# Reviewing a nanobody interface on a HicB antitoxin

A phenylalanine on a strand, with a leucine-bearing helix close by, was the landmark of this binding site. The target was a type II toxin-antitoxin system HicB family antitoxin from Alphaproteobacteria, possibly a single domain of it, and the binder was a 117-residue nanobody. All structures and binding effects described here came from computation rather than measurement.

Target sequence: MNSTYHINLFWSDEEQAWVADIPDLEPCTTFGSTRAEALSKAEELIDLWLESARANGDPIPEPRYRPAIYAFRAA

Starting nanobody: QVQLQESGGGLVQPGGSLRLSCAASGSISRFFMMGWYRQAPGKQRELVAAIYLGVLTVYADSVKGRFTISRDNAKNTVYLQMNSLKPEDTAVYYCTARDAKTGERYWGQGTQVTVSS

Predicted starting complex, target first:
């Protein structure tokens, strides 16, 4: 299943790492020593998060973060 | 109330090994993430290793290939196997966990690891 969830990717001084955070999936945050590693781990984590949610009967949030950002920019 | 208790720290010579344990007061299957951070004197706390949803592992570059994180659900325990230890691994090691439903983060009190000849 293709994932369309938004990923925030940034450096965190507190974590001393690149952070990949998925705001539509709470909690869903991981790290990497590089931007590329953090993103790769985040893609794996999204799939695992969704698998866990389905197995537990938890709701699957819709990916809404990216459309909201685009609405602000389109004005 | 989740409690995390670290053990297994101590003094070890360079090149040696230690295994840290973190026992949780309840089932660890409730956690989105469990992991280890470390803090050396005068330095910021840094991520060492993490395991997400019991499967996905992440390591700091400085420990890749030397440290392995694992878990034992039956014992509600997460381990950090530390091999080929170096003086720069000297720090207080803290166990941490994040609840899968609330996102709440818990910390242990820490265990000292000292790598010195």
């Amino acid at each position: 299943m293709n994932s369309t969830y938004h990923i925030n990717l940034f450096w965190s001084d507190e974590e001393q790492a690149w952070v990949a955070d998925i705001p539509d999936l709470e909690p869903c945050t991981t790290f990497g020593s590089t931007r590329a590693e953090a993103l790769s781990k985040a893609e794996e984590l999204i799939d695992l998060w969704l698998e866990s949610a389905r197995a537990n009967g938890d709701p699957i949030p819709e990916p809404r973060y990216r459309p909201a950002i685009y609405a602000f920019r389109a004005a | 109330q989740v409690q995390l208790q670290e053990s297994g720290g101590g003094l070890v010579q360079p090149g040696g090994s230690l295994r840290l344990s973190c026992a949780a007061s309840g089932s660890i299957s409730r956690f989105f993430m469990m992991g280890w951070y470390r803090q050396a004197p005068g330095k910021q706390r840094e991520l060492v290793a993490a395991i997400y949803l019991g499967v996905l592992t992440v390591y700091a570059d400085s420990v890749k290939g030397r440290f392995t994180i694992s878990r034992d659900n039956a014992k509600n325990t997460v381990y950090l196997q530390m091999n080929s230890l170096k003086p720069e691994d000297t720090a207080v090691y803290y166990c941490t966990a994040r609840d899968a439903k609330t996102g709440e983060r818990y910390w242990g009190q820490g265990t000292q690891v000292t790598v010195s000849s």

Residues are numbered sequentially along each chain, not by an antibody scheme. Every swap was made in the nanobody, and each variant was built on and compared with the current lead, the best design up to that point.

## CDR2 along the strand and helix

Y52R replaced a CDR2 tyrosine that lay against target Thr30, Phe31 and Leu45. Once it was introduced, the predicted interaction weakened sharply, and the starting design remained the lead. The variant could not be placed reliably on the target, probably because a charged side chain was costly to bury against this largely nonpolar surface.

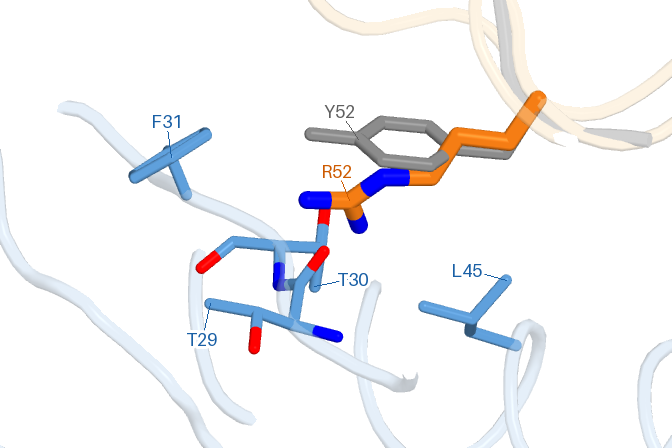
Y52R laid onto the earlier design's pose near target Thr29, Thr30, Phe31 and Leu45, with the old side chain gray, the new one orange and target residues blue. Throughout, dashed lines are the polar contacts of just the one model drawn; a bond that most other predictions lack is treated as absent in the text.

V55R/R105K changed CDR2 Val55, which rested on target Leu48, and CDR3 Arg105, which formed a salt bridge with target Glu15. With this pair adopted, the binder was predicted to bind more tightly, and it became the current lead. Arg55 kept the Leu48 contact and added a salt bridge to target Glu51. Lys105 only grazed Glu15, while binder Arg98 gained contact with target Pro27. Arginine can cover a leucine with its aliphatic stem while its tip reaches an acid, a plausible benefit, although this variant did not separate the two swaps.

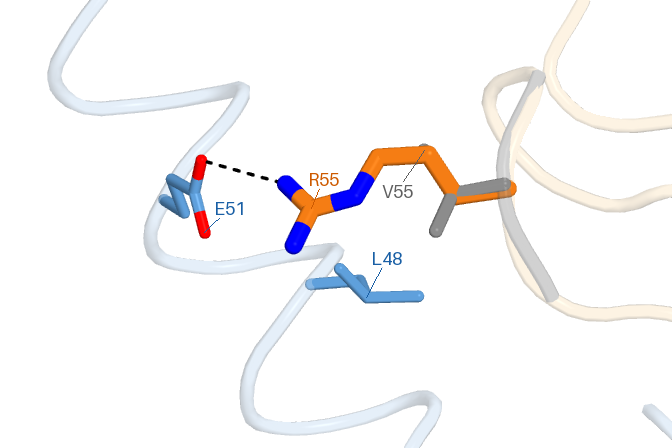
V55R beside target Leu48 and Glu51.

## CDR1 and the proline patch

F32S removed a CDR1 ring that touched target Pro27, Cys28 and Thr29 in the loop and strand, and Leu45 and Trp49 on the helix. Relative to the current lead, predicted binding deteriorated greatly, and the swap was dropped. No dependable pose emerged. A small, polar serine presumably left this hydrophobic patch poorly covered.

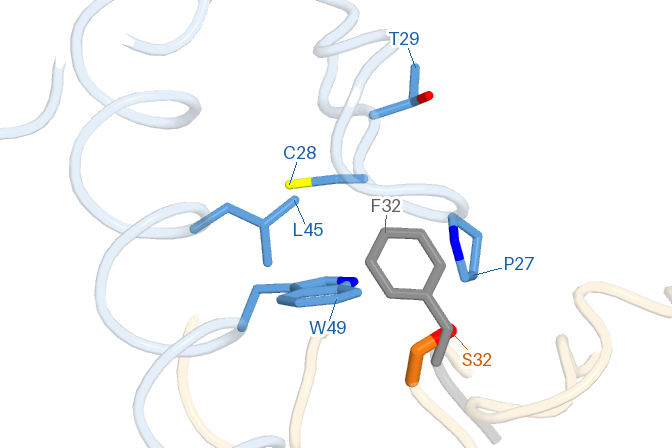
F32S among target Pro27, Cys28, Thr29, Leu45 and Trp49.

F32W put a larger ring against the same five target residues. After this swap, the modelled interaction weakened, and the lead stood. Trp32 retained Pro27, Cys28 and Thr29 but lost Leu45 and Trp49. Binder Leu56 also left target Lys41, and binder Arg98 left Pro27. The indole may have been too bulky to settle between loop and helix.

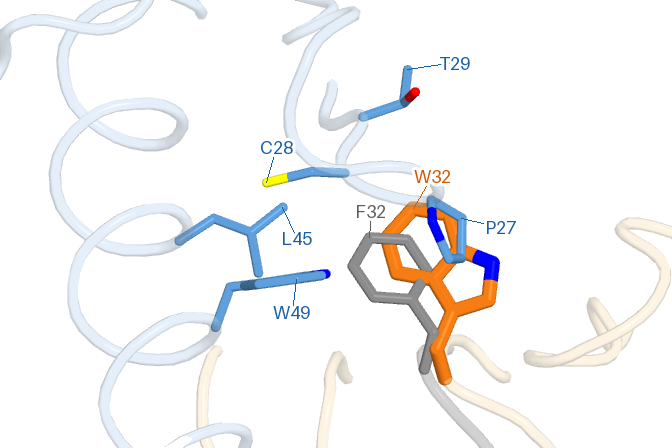
F32W with target Pro27, Cys28, Thr29, Leu45 and Trp49.

## The hydrophobic surface under the three CDRs

Y52R/R98H changed Tyr52, which in this lead touched target Thr29, Thr30 and Leu45 and hydrogen-bonded to Thr30 and the Thr29 backbone, along with CDR3 Arg98, which leaned on target Pro27. The binder was expected to bind far more loosely, and the pair was discarded. Its position on the target was uncertain. Y52R had done similar damage alone, so little could be learned about histidine at 98.

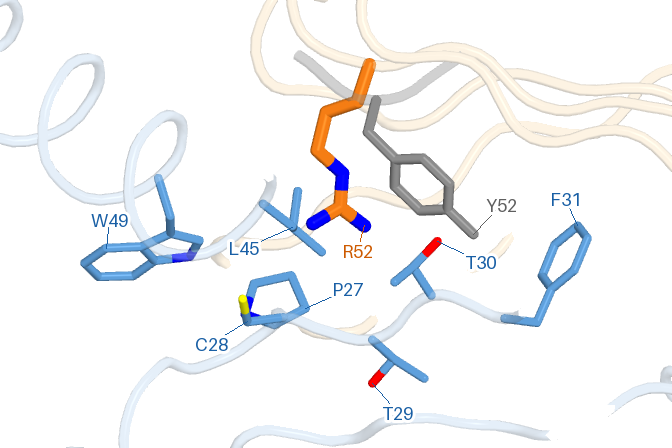
Y52R laid onto the earlier design's pose, near target Thr29, Thr30, Phe31 and Leu45.

L53P altered the CDR2 leucine that sat on target Leu48 and Trp49. Against the current lead, computed binding fell steeply, and the swap was not kept. The model gave no trustworthy pose. Proline offers less reach than leucine and restricts the backbone, so it may have both uncovered the helix and distorted the loop.

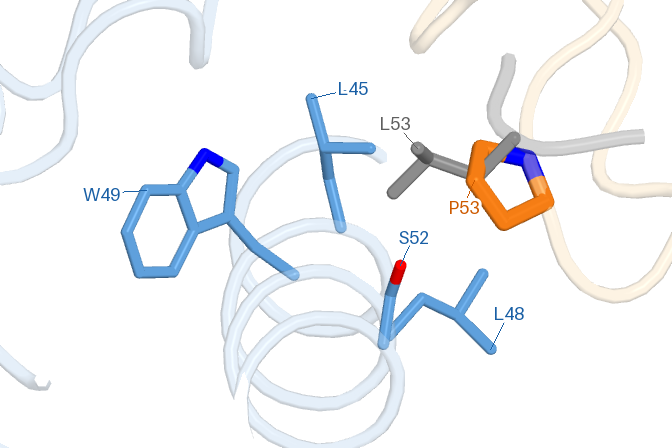
L53P near target Leu45, Leu48, Trp49 and Ser52.

F32L/R98Y changed two residues that shared target Pro27, with Phe32 also reaching Cys28, Thr29, Leu45 and Trp49. With both in place, the predicted interaction became much weaker, and the lead was unchanged. No reliable arrangement of the complex was found. Reshaping two contacts to the same proline may have spoiled the fit, but neither swap could be blamed individually.

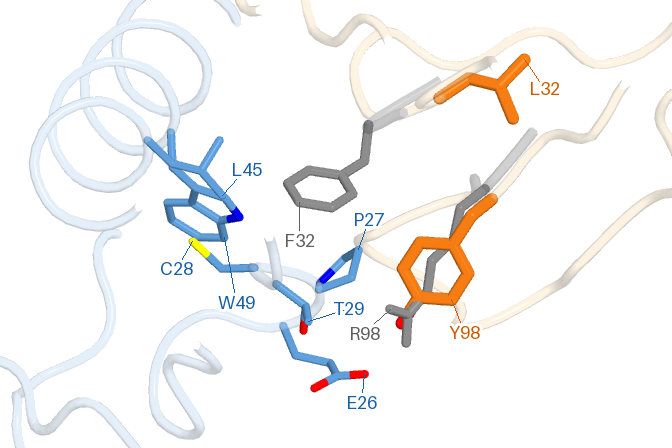
F32L/R98Y laid onto the earlier design's pose, with target Glu26, Pro27, Cys28, Thr29, Leu45 and Trp49.

## The CDR2 return strand

T57Q/K105Q replaced Thr57, whose backbone hydrogen-bonded to target Lys41, and Lys105, which brushed target Glu15. This variant was predicted to hold the target far more loosely and was set aside. Gln57 preserved the backbone bond, and Gln105 had no lasting partner. Losing a positive charge near an acidic loop might have mattered, but the contacts did not explain so large a drop.

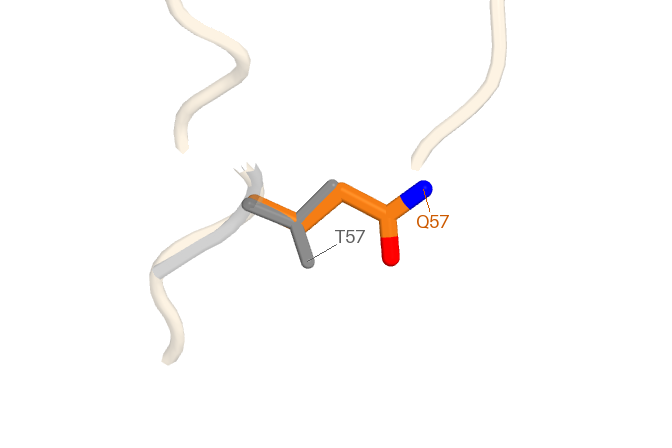
T57Q, with no target residue close enough to be drawn.

F32G/V58Y removed the CDR1 side chain from the patch around target Pro27 and Leu45, and enlarged CDR2 Val58, which touched target Phe31 and Lys41. Compared with the current lead, predicted binding deteriorated, and neither swap was carried forward. Gly32 made no steady contact, while Tyr58 lay over target Phe31 and Gly32. Binder Arg30 gained a salt bridge to target Asp58, and binder Leu47 a backbone hydrogen bond to target Glu15. These contacts may have partly offset the missing ring, since the decline was milder than with F32S.

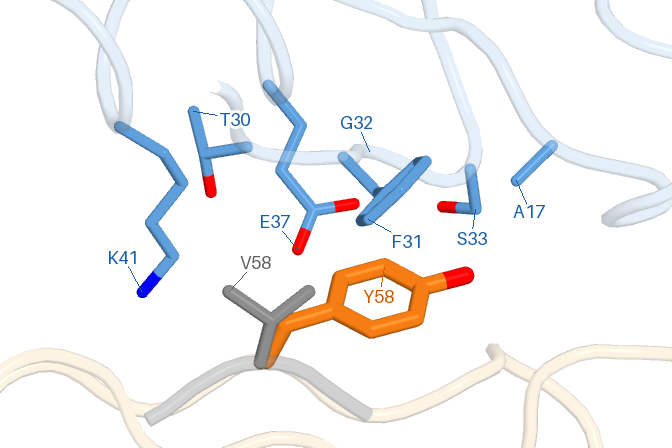
V58Y near target Ala17, Phe31, Gly32 and Lys41.

V58F, on its own, replaced the same valine against target Phe31 and Lys41. Once it was introduced, the modelled interaction strengthened, and this became the current lead. Phe58 covered target Phe31 and Gly32, while binder Arg30 gained contact with target Asn56 and a salt bridge to target Asp58. Because glycine has no side chain, it probably left room for a flat ring to lie close to the strand.

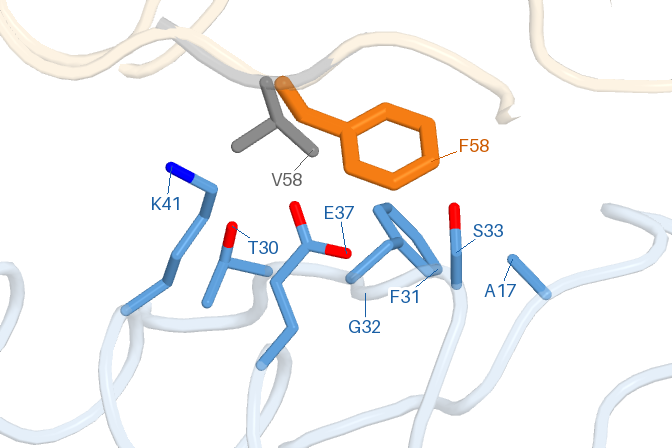
V58F near target Ala17, Phe31, Gly32 and Lys41.

## The rim of the interface

S29L changed a CDR1 serine that had no stable target contact. The resulting binder was predicted to bind much more loosely and was not retained. Leu29 found no partner either, and neighbouring Arg30 lost target Asn56 and Asp58. The effect was probably indirect, perhaps through a change in the shape of CDR1.

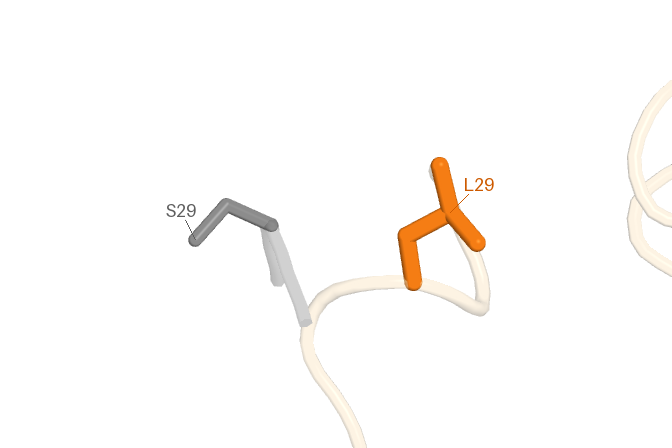
S29L with the old binder laid onto the new pose and no target residue close enough to be drawn.

R55M replaced the arginine that lay along target Leu48 and paired with target Glu51. Relative to the current lead, computed binding deteriorated sharply, so Arg55 stayed. Methionine kept the Leu48 contact but could not form the salt bridge. This single swap suggested that the charge at 55 contributed something that hydrophobic contact alone could not supply.

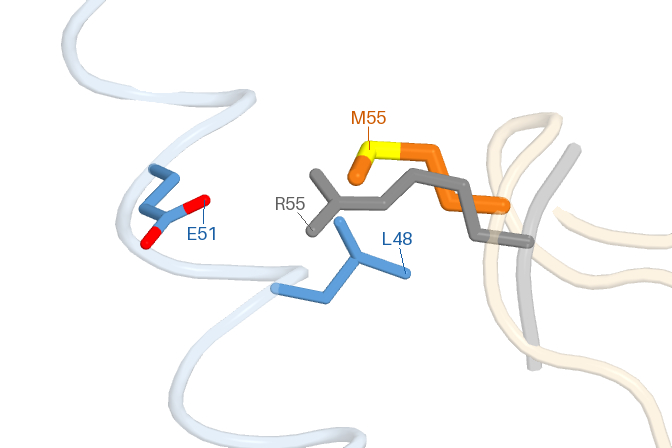
R55M beside target Leu48 and Glu51.

A100D added an acid at a CDR3 position that lightly touched target Glu26 and Pro27. With it in place, the predicted interaction weakened, and the lead held. Asp100 remained only marginally in contact with those residues, and binder Arg98 lost Pro27. Repulsion from Glu26, or a shift of the arginine toward the new acid, could have been responsible.

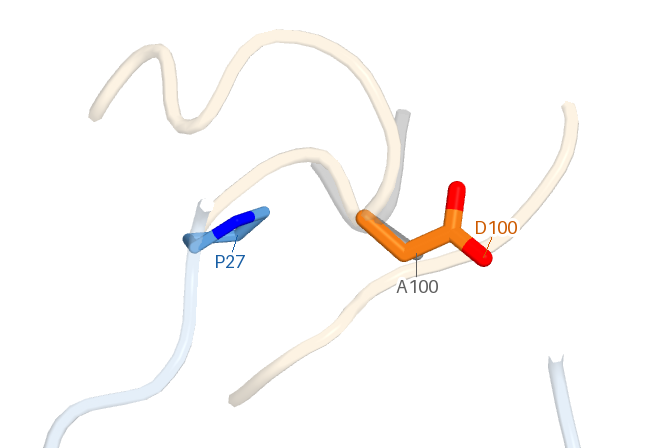
A100D near target Pro27.

D99E lengthened a CDR3 acid that just skimmed target Pro27. The binder was expected to bind far more loosely, and the swap was dropped. Glu99 still only skimmed Pro27, but binder Arg30 lost target Asn56 and Asp58, and binder Leu53 lost target Ser52. The local contacts offered no explanation, though aspartate may have helped hold the loops in position.

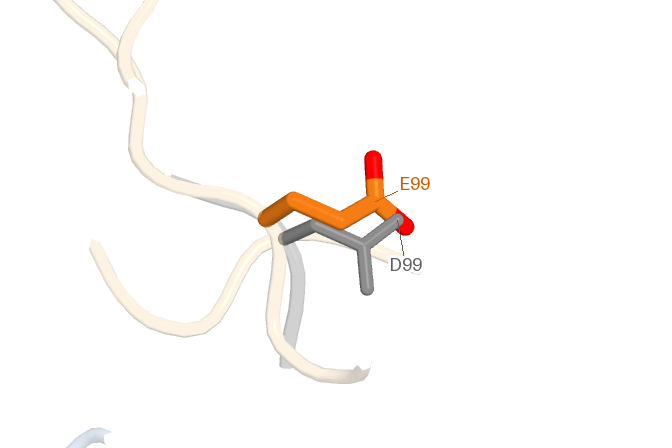
D99E, with no target residue close enough to be drawn.

## The strand face and the adjoining patch

F58W/K105Q enlarged the ring over target Phe31 and Gly32 and neutralized Lys105, which had no steady partner in this lead. Against the current lead, predicted binding declined, and the pair was not kept. Trp58 covered the same residues and hydrogen-bonded to the Phe31 backbone, while Gln105 remained unengaged. However, binder Glu46 lost target Gln16, and binder Leu56 lost target Lys41. The larger ring may have displaced its neighbours, although K105Q could also have contributed.

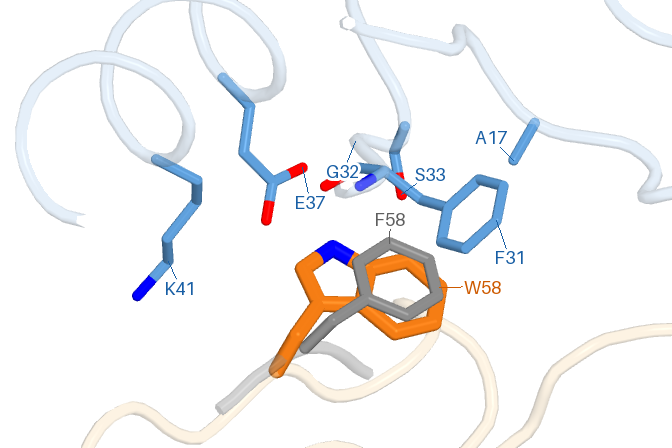
F58W near target Ala17, Phe31, Gly32 and Lys41.

F32E/L56F changed Phe32, on the patch around target Pro27, Leu45 and Trp49, and CDR2 Leu56, which touched target Lys41, Glu44 and Leu45. Once these swaps were made, the modelled interaction weakened greatly, and the lead stood. The binder had no well-defined placement. Burying an acid in a nonpolar patch was a likely cause, though the effect of Phe56 was not isolated.

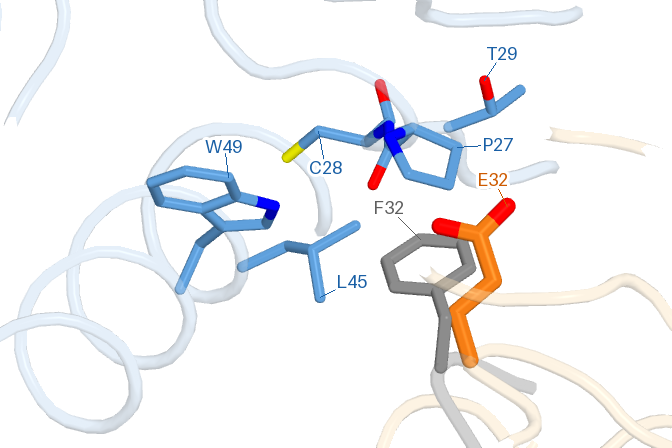
F32E among target Pro27, Cys28, Thr29, Leu45 and Trp49.

Y52I replaced the tyrosine that, in this lead, touched target Thr30 and Leu45. With the swap adopted, the binder was predicted to bind more tightly, and it became the current lead. Ile52 contacted target Thr30 and Phe31, and binder Met33 also reached Phe31. The gain came even though binder Arg30 lost target Asn56 and Asp58 and binder Leu53 lost target Ser52. A compact hydrophobe probably let the nanobody close around Phe31, consistent with the poor showing of arginine here.

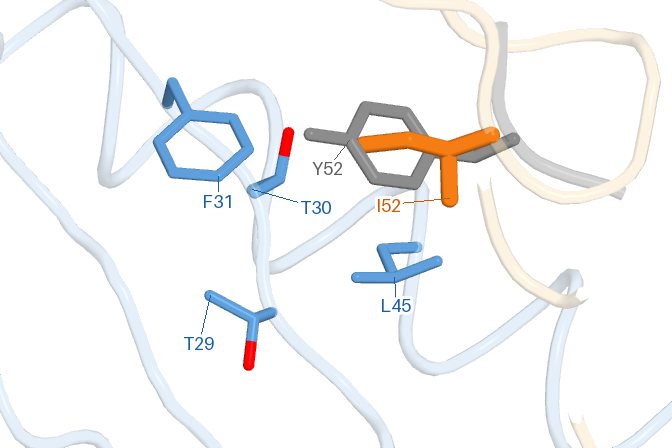
Y52I near target Thr29, Thr30, Phe31 and Leu45.

F32L, alone, replaced the ring that now touched target Pro27, Cys28, Thr29 and Leu45. Relative to the current lead, predicted binding was about the same, and Phe32 was retained. Leu32 held only Pro27, but binder Arg30 regained target Asn56 and the salt bridge to target Asp58, possibly in compensation. The earlier drop with F32L/R98Y may therefore have come from Tyr98, from the combination or from the different lead.

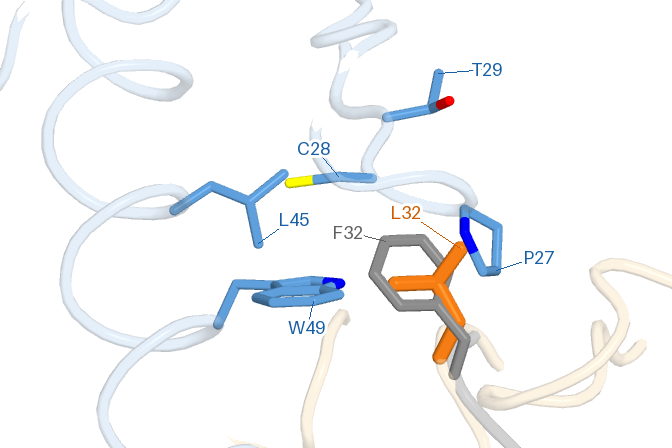
F32L with target Pro27, Cys28, Thr29, Leu45 and Trp49.

## What the target favored

The best design carried Y52I/V55R/V58F/R105K. It was predicted to bind far better than the starting nanobody, with moderate confidence in the modelled interface.

Final nanobody: QVQLQESGGGLVQPGGSLRLSCAASGSISRFFMMGWYRQAPGKQRELVAAIILGRLTFYADSVKGRFTISRDNAKNTVYLQMNSLKPEDTAVYYCTARDAKTGEKYWGQGTQVTVSS

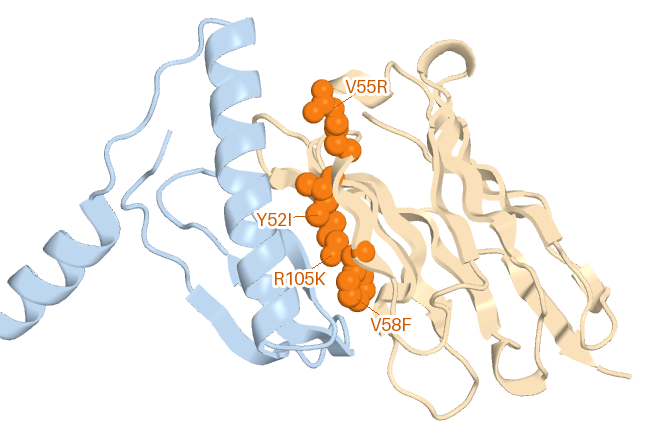
The whole final complex, with the target pale blue, the binder pale orange and the side chains that differ from the start as orange spheres.

The predictions favored nonpolar side chains of well-matched size at the center. Around target Phe31, that meant a compact isoleucine at binder position 52 and a phenylalanine at 58, which also covered target Ala17 and Gly32. At binder 32, facing target Pro27 and Leu45, phenylalanine was suitable and leucine comparable in the final background. Binder Leu53 covered target Leu48 and Trp49, and binder Leu56 lay along the same helix.

At the rim, the predictions favored arginine at binder 55, near target Leu48 and Glu51, although its salt bridge was not evident in the final model. Framework contacts were not tested, but the final design paired binder Tyr37 with target Glu15, binder Arg45 with target Glu14, and binder Lys64 with target Glu37.

The predictions argued against arginine at binder 52, proline at 53, very small, charged or oversized residues at 32, and an acid at 100. They also favored keeping binder Ser29 and Asp99, where swaps were costly even though these residues made little or no contact with the target.